The target is small ribosomal subunit protein bS6 from a Chloroflexota bacterium.

Target sequence: MRDYELVLLVSPQVADEDVPGVMAKVTEYVADRGGEVGKVNPWGRRRLAYHIDDFEEATYVQANFKLDPEHTKQLVANLEISEDVIRHLLVKIDS

Starting nanobody, numbered sequentially: QVQLVESGGGLVQAGGSLRLSCAASGRTFLIDANAWFRQAPGKEREFVAAVLDEDITLYADSVKGRFTISRDNAKNTVFLQMNSLKPEDTAVYYCAAKLGGSGTFVTDDDQYWGQGTQVTVSS

Backbone model:
């Protein structure tokens, strides 16, 4: 397993109360694959430095997790097809 | 295609500062995410910092509070400001770029790399 950090930029059209559910899809995927979910930190709504898909803001959620590297490609694919996630940043933080 | 060239490395005493630059050329409008990695002799390449869209940043725990990544899209350049340098920061620093919407720096695949710049921190 390796350590990862993920930031999601969630569509501002998603209600604040529903934002935890967007990250929950990620954390459930991680747990279902035998990974380990760490901290999940909401960062709140923030104005974007540049508009993304005509949005001027996004809701930010950060998470740390452990996952076997073989499962990261499908995780990224899931994020890319989600209608609620407008951008993501995913990094492997351990060597 | 995209090409990346790092600069700004060198020798510095512990406690000192350096600013690395990574200039991008080619189809730079496709770059949405950039990262810095480093590799010390005999070790695996490790993540240092990443930025998405000039706004979202992530840092390795070992550099938080000391290093700042930034991106200037007008200049197609990514920077790494390194303060309070320690001997364990000694490494070749590599710039990376990811095309296509979001940043995924989890393998060496599907990203562009610079040639690296040496940073040496003496005690």
């Amino acid at each position: 397993m390796r350590d990862y950090e993920l930031v999601l930029l969630v569509s501002p059209q998603v209600a604040d109360e529903d934002v935890p559910g967007v990250m929950a899809k990620v954390t459930e995927y991680v747990a279902d694959r035998g990974g380990e979910v760490g901290k999940v930190n909401p960062w709140g709504r923030r104005r974007l430095a540049y508009h993304i898909d005509d949005f001027e803001e996004a809701t930010y959620v950060q998470a740390n997790f452990k996952l076997d590297p073989e499962h990261t490609k499908q995780l990224v694919a899931n994020l890319e097809i989600s209608e609620d996630v407008i951008r993501h940043l995913l990094v492997k933080i351990d060597s | 295609q995209v090409q990346l060239v790092e600069s700004g490395g060198g020798l510095v005493q512990a406690g000192g500062s350096l600013r690395l630059s990574c200039a991008a050329s080619g189809r730079t409008f496709l770059i949405d995410a950039n990262a810095w990695f480093r590799q010390a002799p005999g070790k695996e390449r490790e993540f240092v910092a990443a930025v998405l869209d000039e706004d979202i940043t992530l840092y390795a725990d070992s550099v938080k509070g000391r290093f700042t990544i930034s991106r200037d899209n007008a200049k197609n350049t990514v920077f790494l400001q390194m303060n309070s340098l320690k001997p364990e920061d000694t490494a070749v620093y590599y710039c990376a770029a990811k095309l296509g919407g979001s940043g995924t720096f989890v393998t060496d695949d599907d990203q562009y790399w610079g040639q690296g710049t040496q940073v040496t921190v003496s005690s």

All structures and binding outcomes here come from computed predictions, not measurements.

D55E/I56R/L58Q ranks far lower than the starting nanobody, our initial reference. Originally, binder I56 rests against target V7, L9 and Y60, and binder L58 against target E5, V7, L89 and V91. The mutant cannot be placed reliably, plausibly because polar side chains suit this largely hydrophobic surface poorly.

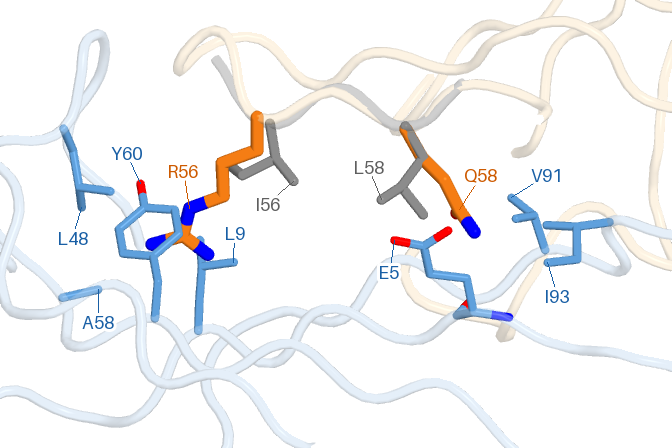
I56R and L58Q overlaid on the reference pose near target L9, Y60 and V91, with old side chains gray, new ones orange and target residues blue. Throughout, dashed lines are the polar contacts of just the one model drawn; a bond that most other predictions lack is treated as absent in the text.

With I56F/G103M/T104E, predicted affinity falls sharply. Binder F56 trades target L9 for W43. In CDR3, M103 loses glycine's backbone hydrogen bond to target H88, while E104 gives up threonine's bond to that histidine and approaches target E80, a likely source of repulsion.

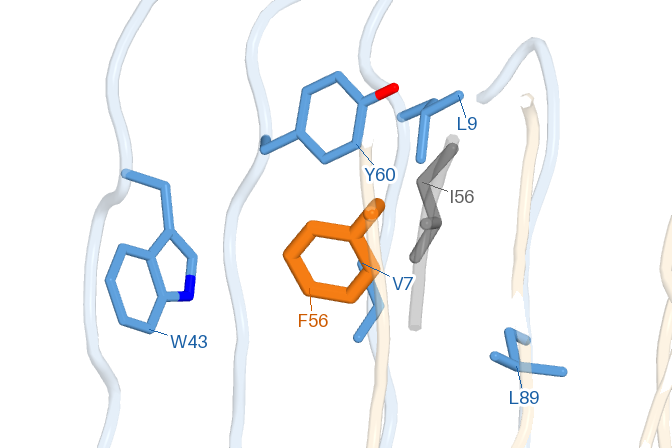
I56F beside target V7, L9, W43 and Y60.

D55G/L58M/G101T is predicted to be very damaging. Methionine keeps leucine's partners, T101 retains the backbone bond to target R87, and position 55 makes little contact either way. The cost may be indirect, since binder D53 loses its salt bridge to target R87 and binder S102 its bond to the target H88 backbone.

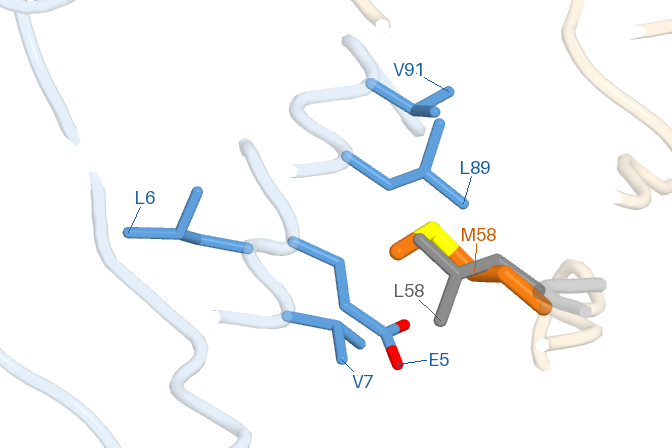
L58M among target E5, V7, L89 and V91.

G103Y alone makes the modelled interface deteriorate badly. Glycine hydrogen-bonds backbone to backbone with target H88 and L90; tyrosine leans on H88 but keeps only the L90 bond, and binder G101 loses its bond to target R87. Glycine probably lets this loop lie snugly along the target strand.

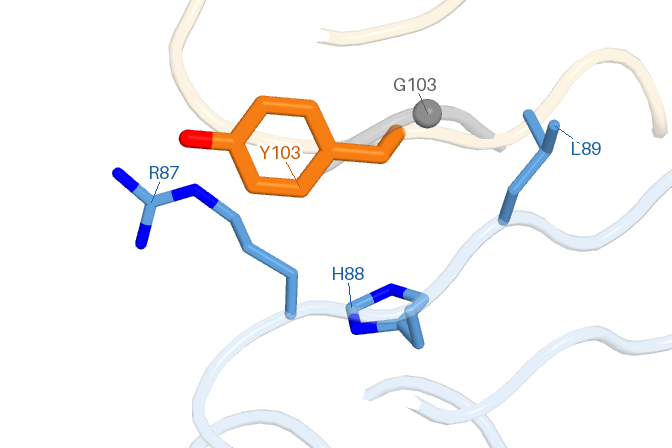
G103Y next to target R87, H88 and L89.

D55V/G101D/F105V ranks lower. Binder V55 gains nonpolar contacts with target L9, L48, Y50 and I52, but D101 no longer holds target R87. Binder V105 also loses phenylalanine's contacts with target L89 and V91 and its backbone bonds to L90 and K92. The CDR3 losses seem to outweigh the CDR2 gain.

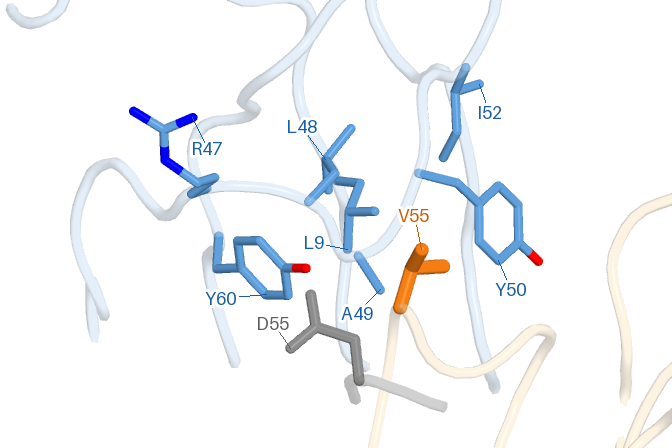
D55V near target L9, L48, Y50 and I52.

A50M/D53S/S102R is predicted to destabilize the complex greatly, and the pose shifts. Binder M50 touches target V91 instead of L89, and S53 drops the salt bridge to target R87. Where serine hydrogen-bonded to target H88, the much longer R102 reaches the backbone of target S82 and V85.

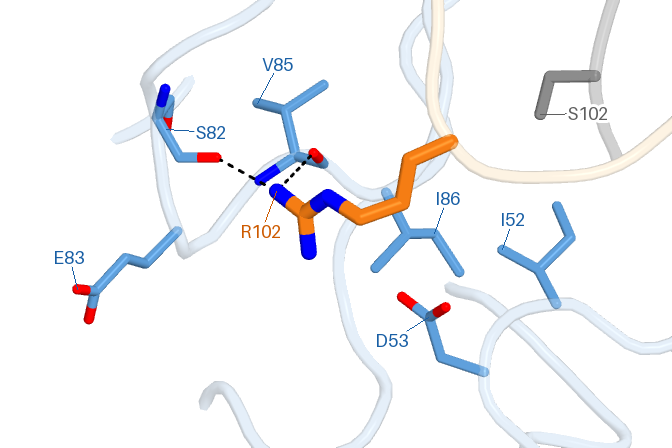
S102R near target S82, V85 and I86, with the old binder overlaid on the new pose.

Predicted affinity falls for D32R/S102A/G103S. In CDR1, R32 meets target Y50 but puts positive charge beside target R87. Binder A102 lacks serine's hydroxyl, and positions 102 to 104 all lose their hydrogen bonds to target H88, suggesting that even small changes can loosen this segment.

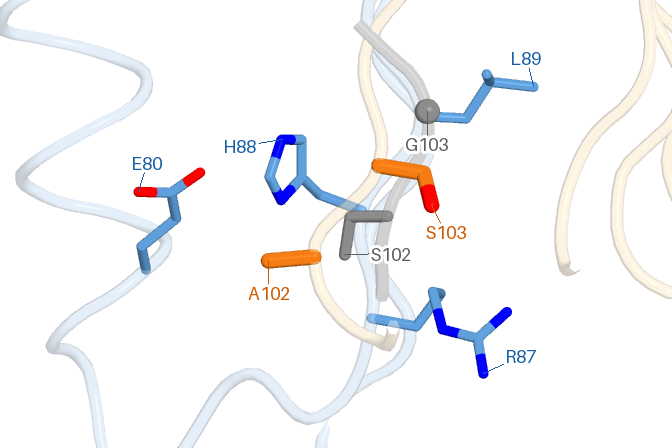
S102A and G103S near target E80, R87, H88 and L89.

The modelled interface deteriorates markedly with E54Q/D55S/L58F. Binder Q54 loses glutamate's hydrogen bond and packing with target Y50, while S55 gains a bond to target R46. F58 keeps leucine's partners, but its bulk may disturb the fit, as binder I56 leaves target L9 and binder F105 loses its backbone bond to target K92.

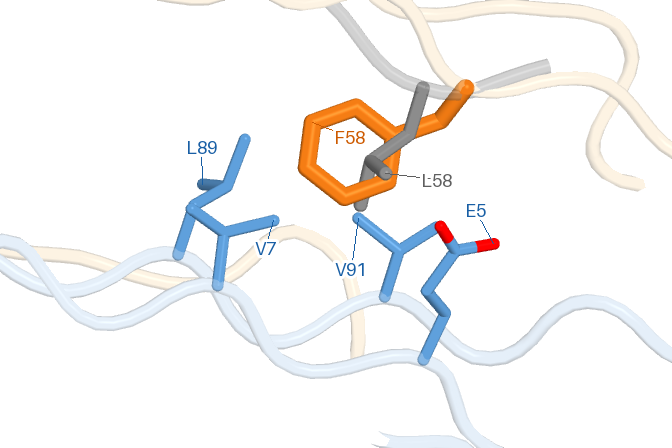
L58F against target E5, V7, L89 and V91.

D55K/G103L/F105L ranks much lower. Binder K55 only grazes target R47. L103 preserves both of glycine's backbone bonds, so those alone are not enough. Binder L105 loses target L89 and the K92 backbone bond, and binder L52 and D53 both let go of target R87.

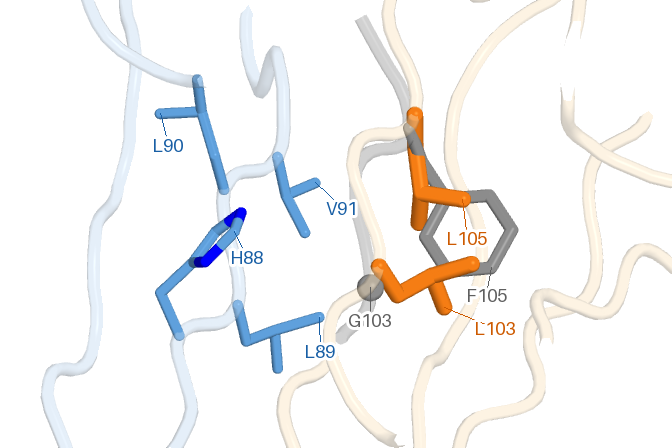
G103L and F105L along target H88, L89, L90 and V91.

D53N/I56V/Q111N is predicted to be advantageous and becomes the reference. Binder N53 exchanges the salt bridge with target R87 for a hydrogen bond and packing with target Y50, so that bridge appears dispensable. The smaller V56 still reaches target V7, L9 and Y60, and position 111 stays off the interface. No substitution can be credited individually.

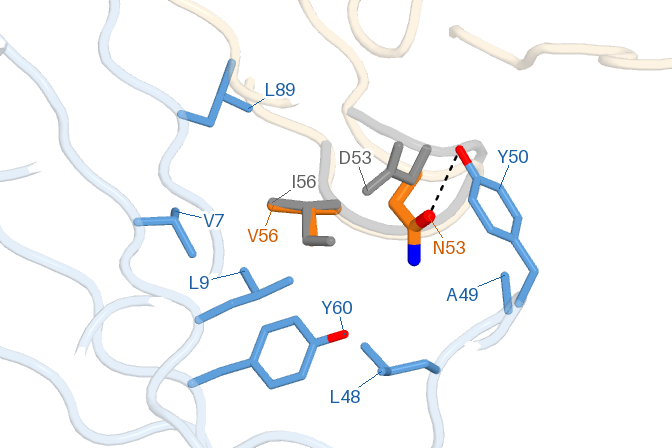
D53N and I56V near target V7, L9, Y50 and Y60.

Adding E54P improves the modelled interface, and it is carried forward. Glutamate lay against target Y50; proline touches both Y50 and L48. Binder D32 gains a salt bridge to target R87 and binder L52 regains contact with it, although binder N53 and D55 lose hydrogen bonds to target Y50 and A49. The compact, rigid ring probably suits this nonpolar patch and steadies CDR2.

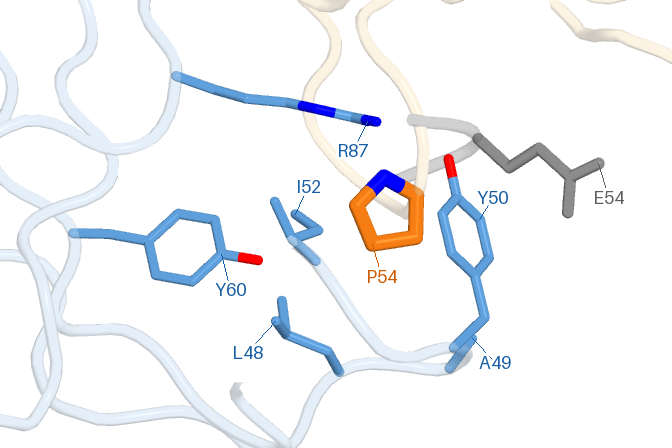
E54P beside target L48, A49, Y50 and I52.

D32F/D55S/L58R is predicted to be severely damaging, and no dependable binding geometry emerges. It removes the aspartates that now bond to target R87 and Y50 (binder D32) and target Y60 (binder D55). It also brings a charge to leucine's place against target V7 and L89. Any of these could be responsible.

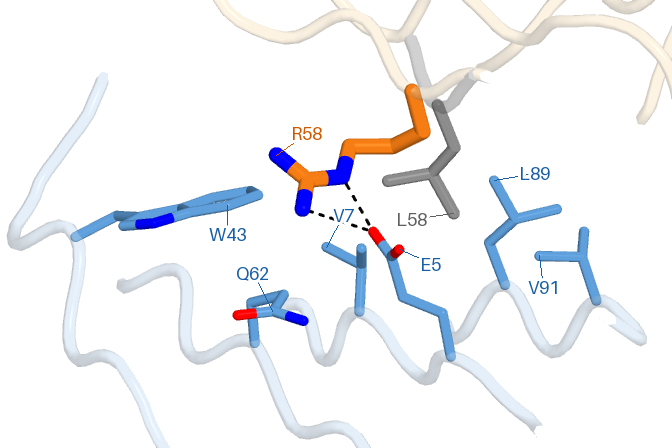
L58R near target E5, V7, L89 and V91.

For D55G/L58T/T104F, predicted affinity drops steeply, again without a trustworthy pose. Binder G55 and F104 lack the side-chain groups that hydrogen-bonded to target Y60 and H88, respectively. Threonine at 58, shorter and more polar than leucine, presumably covers target V7 and L89 less well.

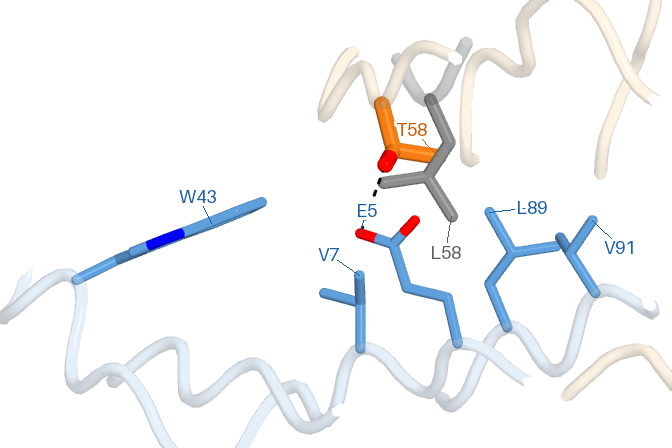
L58T near target E5, V7, L89 and V91.

N34M/K98S/G101R ranks higher and takes over as the reference. Binder positions 34 and 98 have no lasting target contact before or after, and R101 keeps glycine's backbone bond to target R87 while placing a like charge nearby. Binder P54 adds target A49, and binder D32 loses its bond to target Y50. These contacts do not clearly explain the gain.

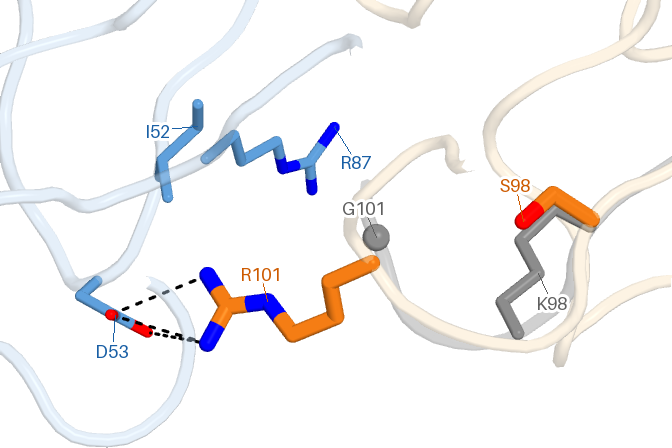
G101R and K98S, shown with target I52, D53 and R87.

P54F is predicted to destabilize the complex. Proline nestles among target L48, A49, Y50 and I52, whereas phenylalanine reaches only Y50. Binder N53 loses target Y50 and R87, and binder D55 bonds to target A49 instead of Y60. Shape seems to matter here beyond hydrophobicity.

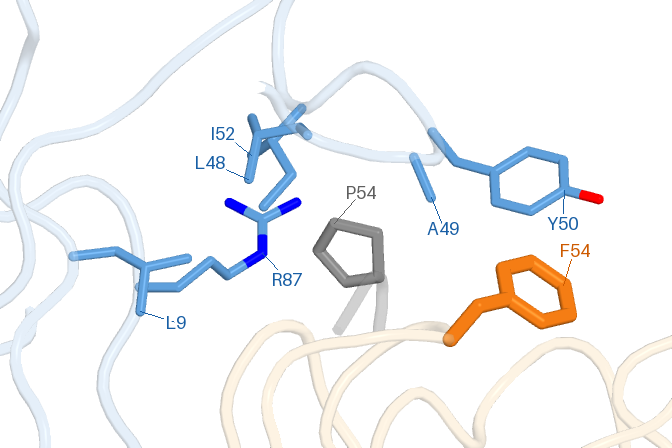
P54F near target L48, A49, Y50 and I52.

The modelled interface deteriorates with L52N/N53W/P54Y. Binder N52 gives up leucine's contacts with target R87 and L89, and W53 keeps target Y50 but loses the backbone bond to R87. Y54 touches a broad patch, including target L9, L48, Y50 and I52, yet binder D55 loses target Y60. A large ring at 54 may again unsettle the loop.

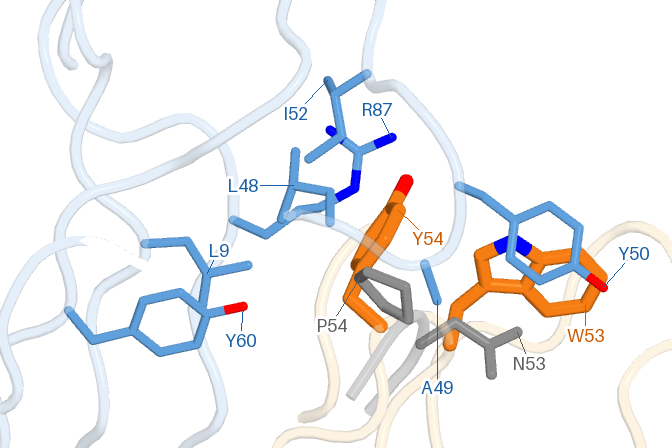
N53W and P54Y near target L9, L48, Y50 and R87.

N53F/F105E/D110S ranks far lower. Binder F53 loses target Y50 and only brushes R87, while S110 gives up a marginal contact with target K73. Binder E105 hydrogen-bonds to target T72 and forms a salt bridge with K73, but abandons target L89, L90 and K92. Binder V106 takes over the L90 backbone pairing, suggesting that CDR3 has slipped along the strand.

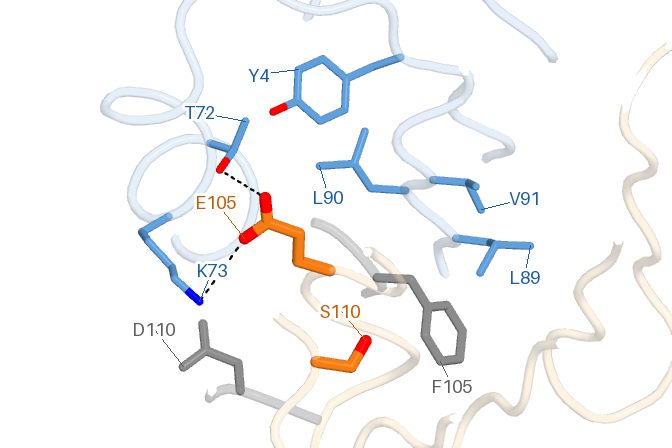
F105E and D110S, shown with target T72, K73, L89 and L90.

The best design overall carries N34M/D53N/E54P/I56V/K98S/G101R/Q111N. It ranks far higher than the start, with a confidently predicted interface.

Final sequence: QVQLVESGGGLVQAGGSLRLSCAASGRTFLIDAMAWFRQAPGKEREFVAAVLNPDVTLYADSVKGRFTISRDNAKNTVFLQMNSLKPEDTAVYYCAASLGRSGTFVTDDDNYWGQGTQVTVSS

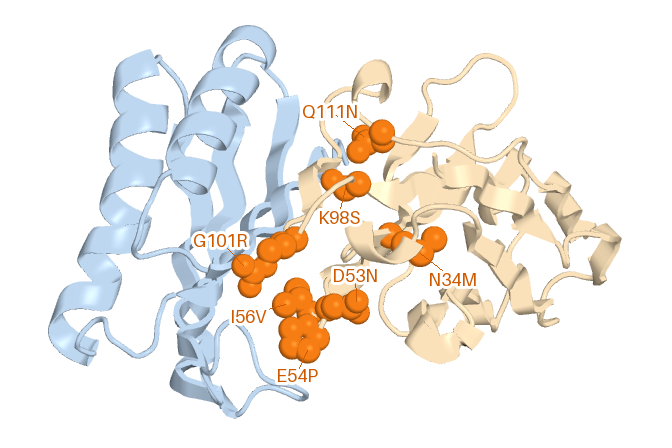
The final complex, with the target pale blue, the binder pale orange and side chains that differ from the start as orange spheres.

The predictions favor a binder whose CDR3 pairs with the target strand from R87 to K92. That means glycine at binder 103, the small hydroxyl-bearing S102 and T104 bonding to target H88, F105 against target L89, and V106 against target Y4, L90 and V91. Binder 101 bonds through its backbone and can carry arginine.

In CDR2, they favor compact nonpolar side chains: A50, L52, V56 and L58 over the surface around target V7 and L89, and proline at 54 against target L48 to I52. Binder N53 meets target Y50 and R87, and binder D55 bonds to target Y60. Binder D32 and E44 supply salt bridges to target R87 and R2, while framework F47 covers target V91 and I93.

The predictions argue against large aromatics at binder 54, adding a side chain at 103, and replacing L58 or F105. Only E54P, P54F and G103Y are tested alone, so the other preferences are less certain.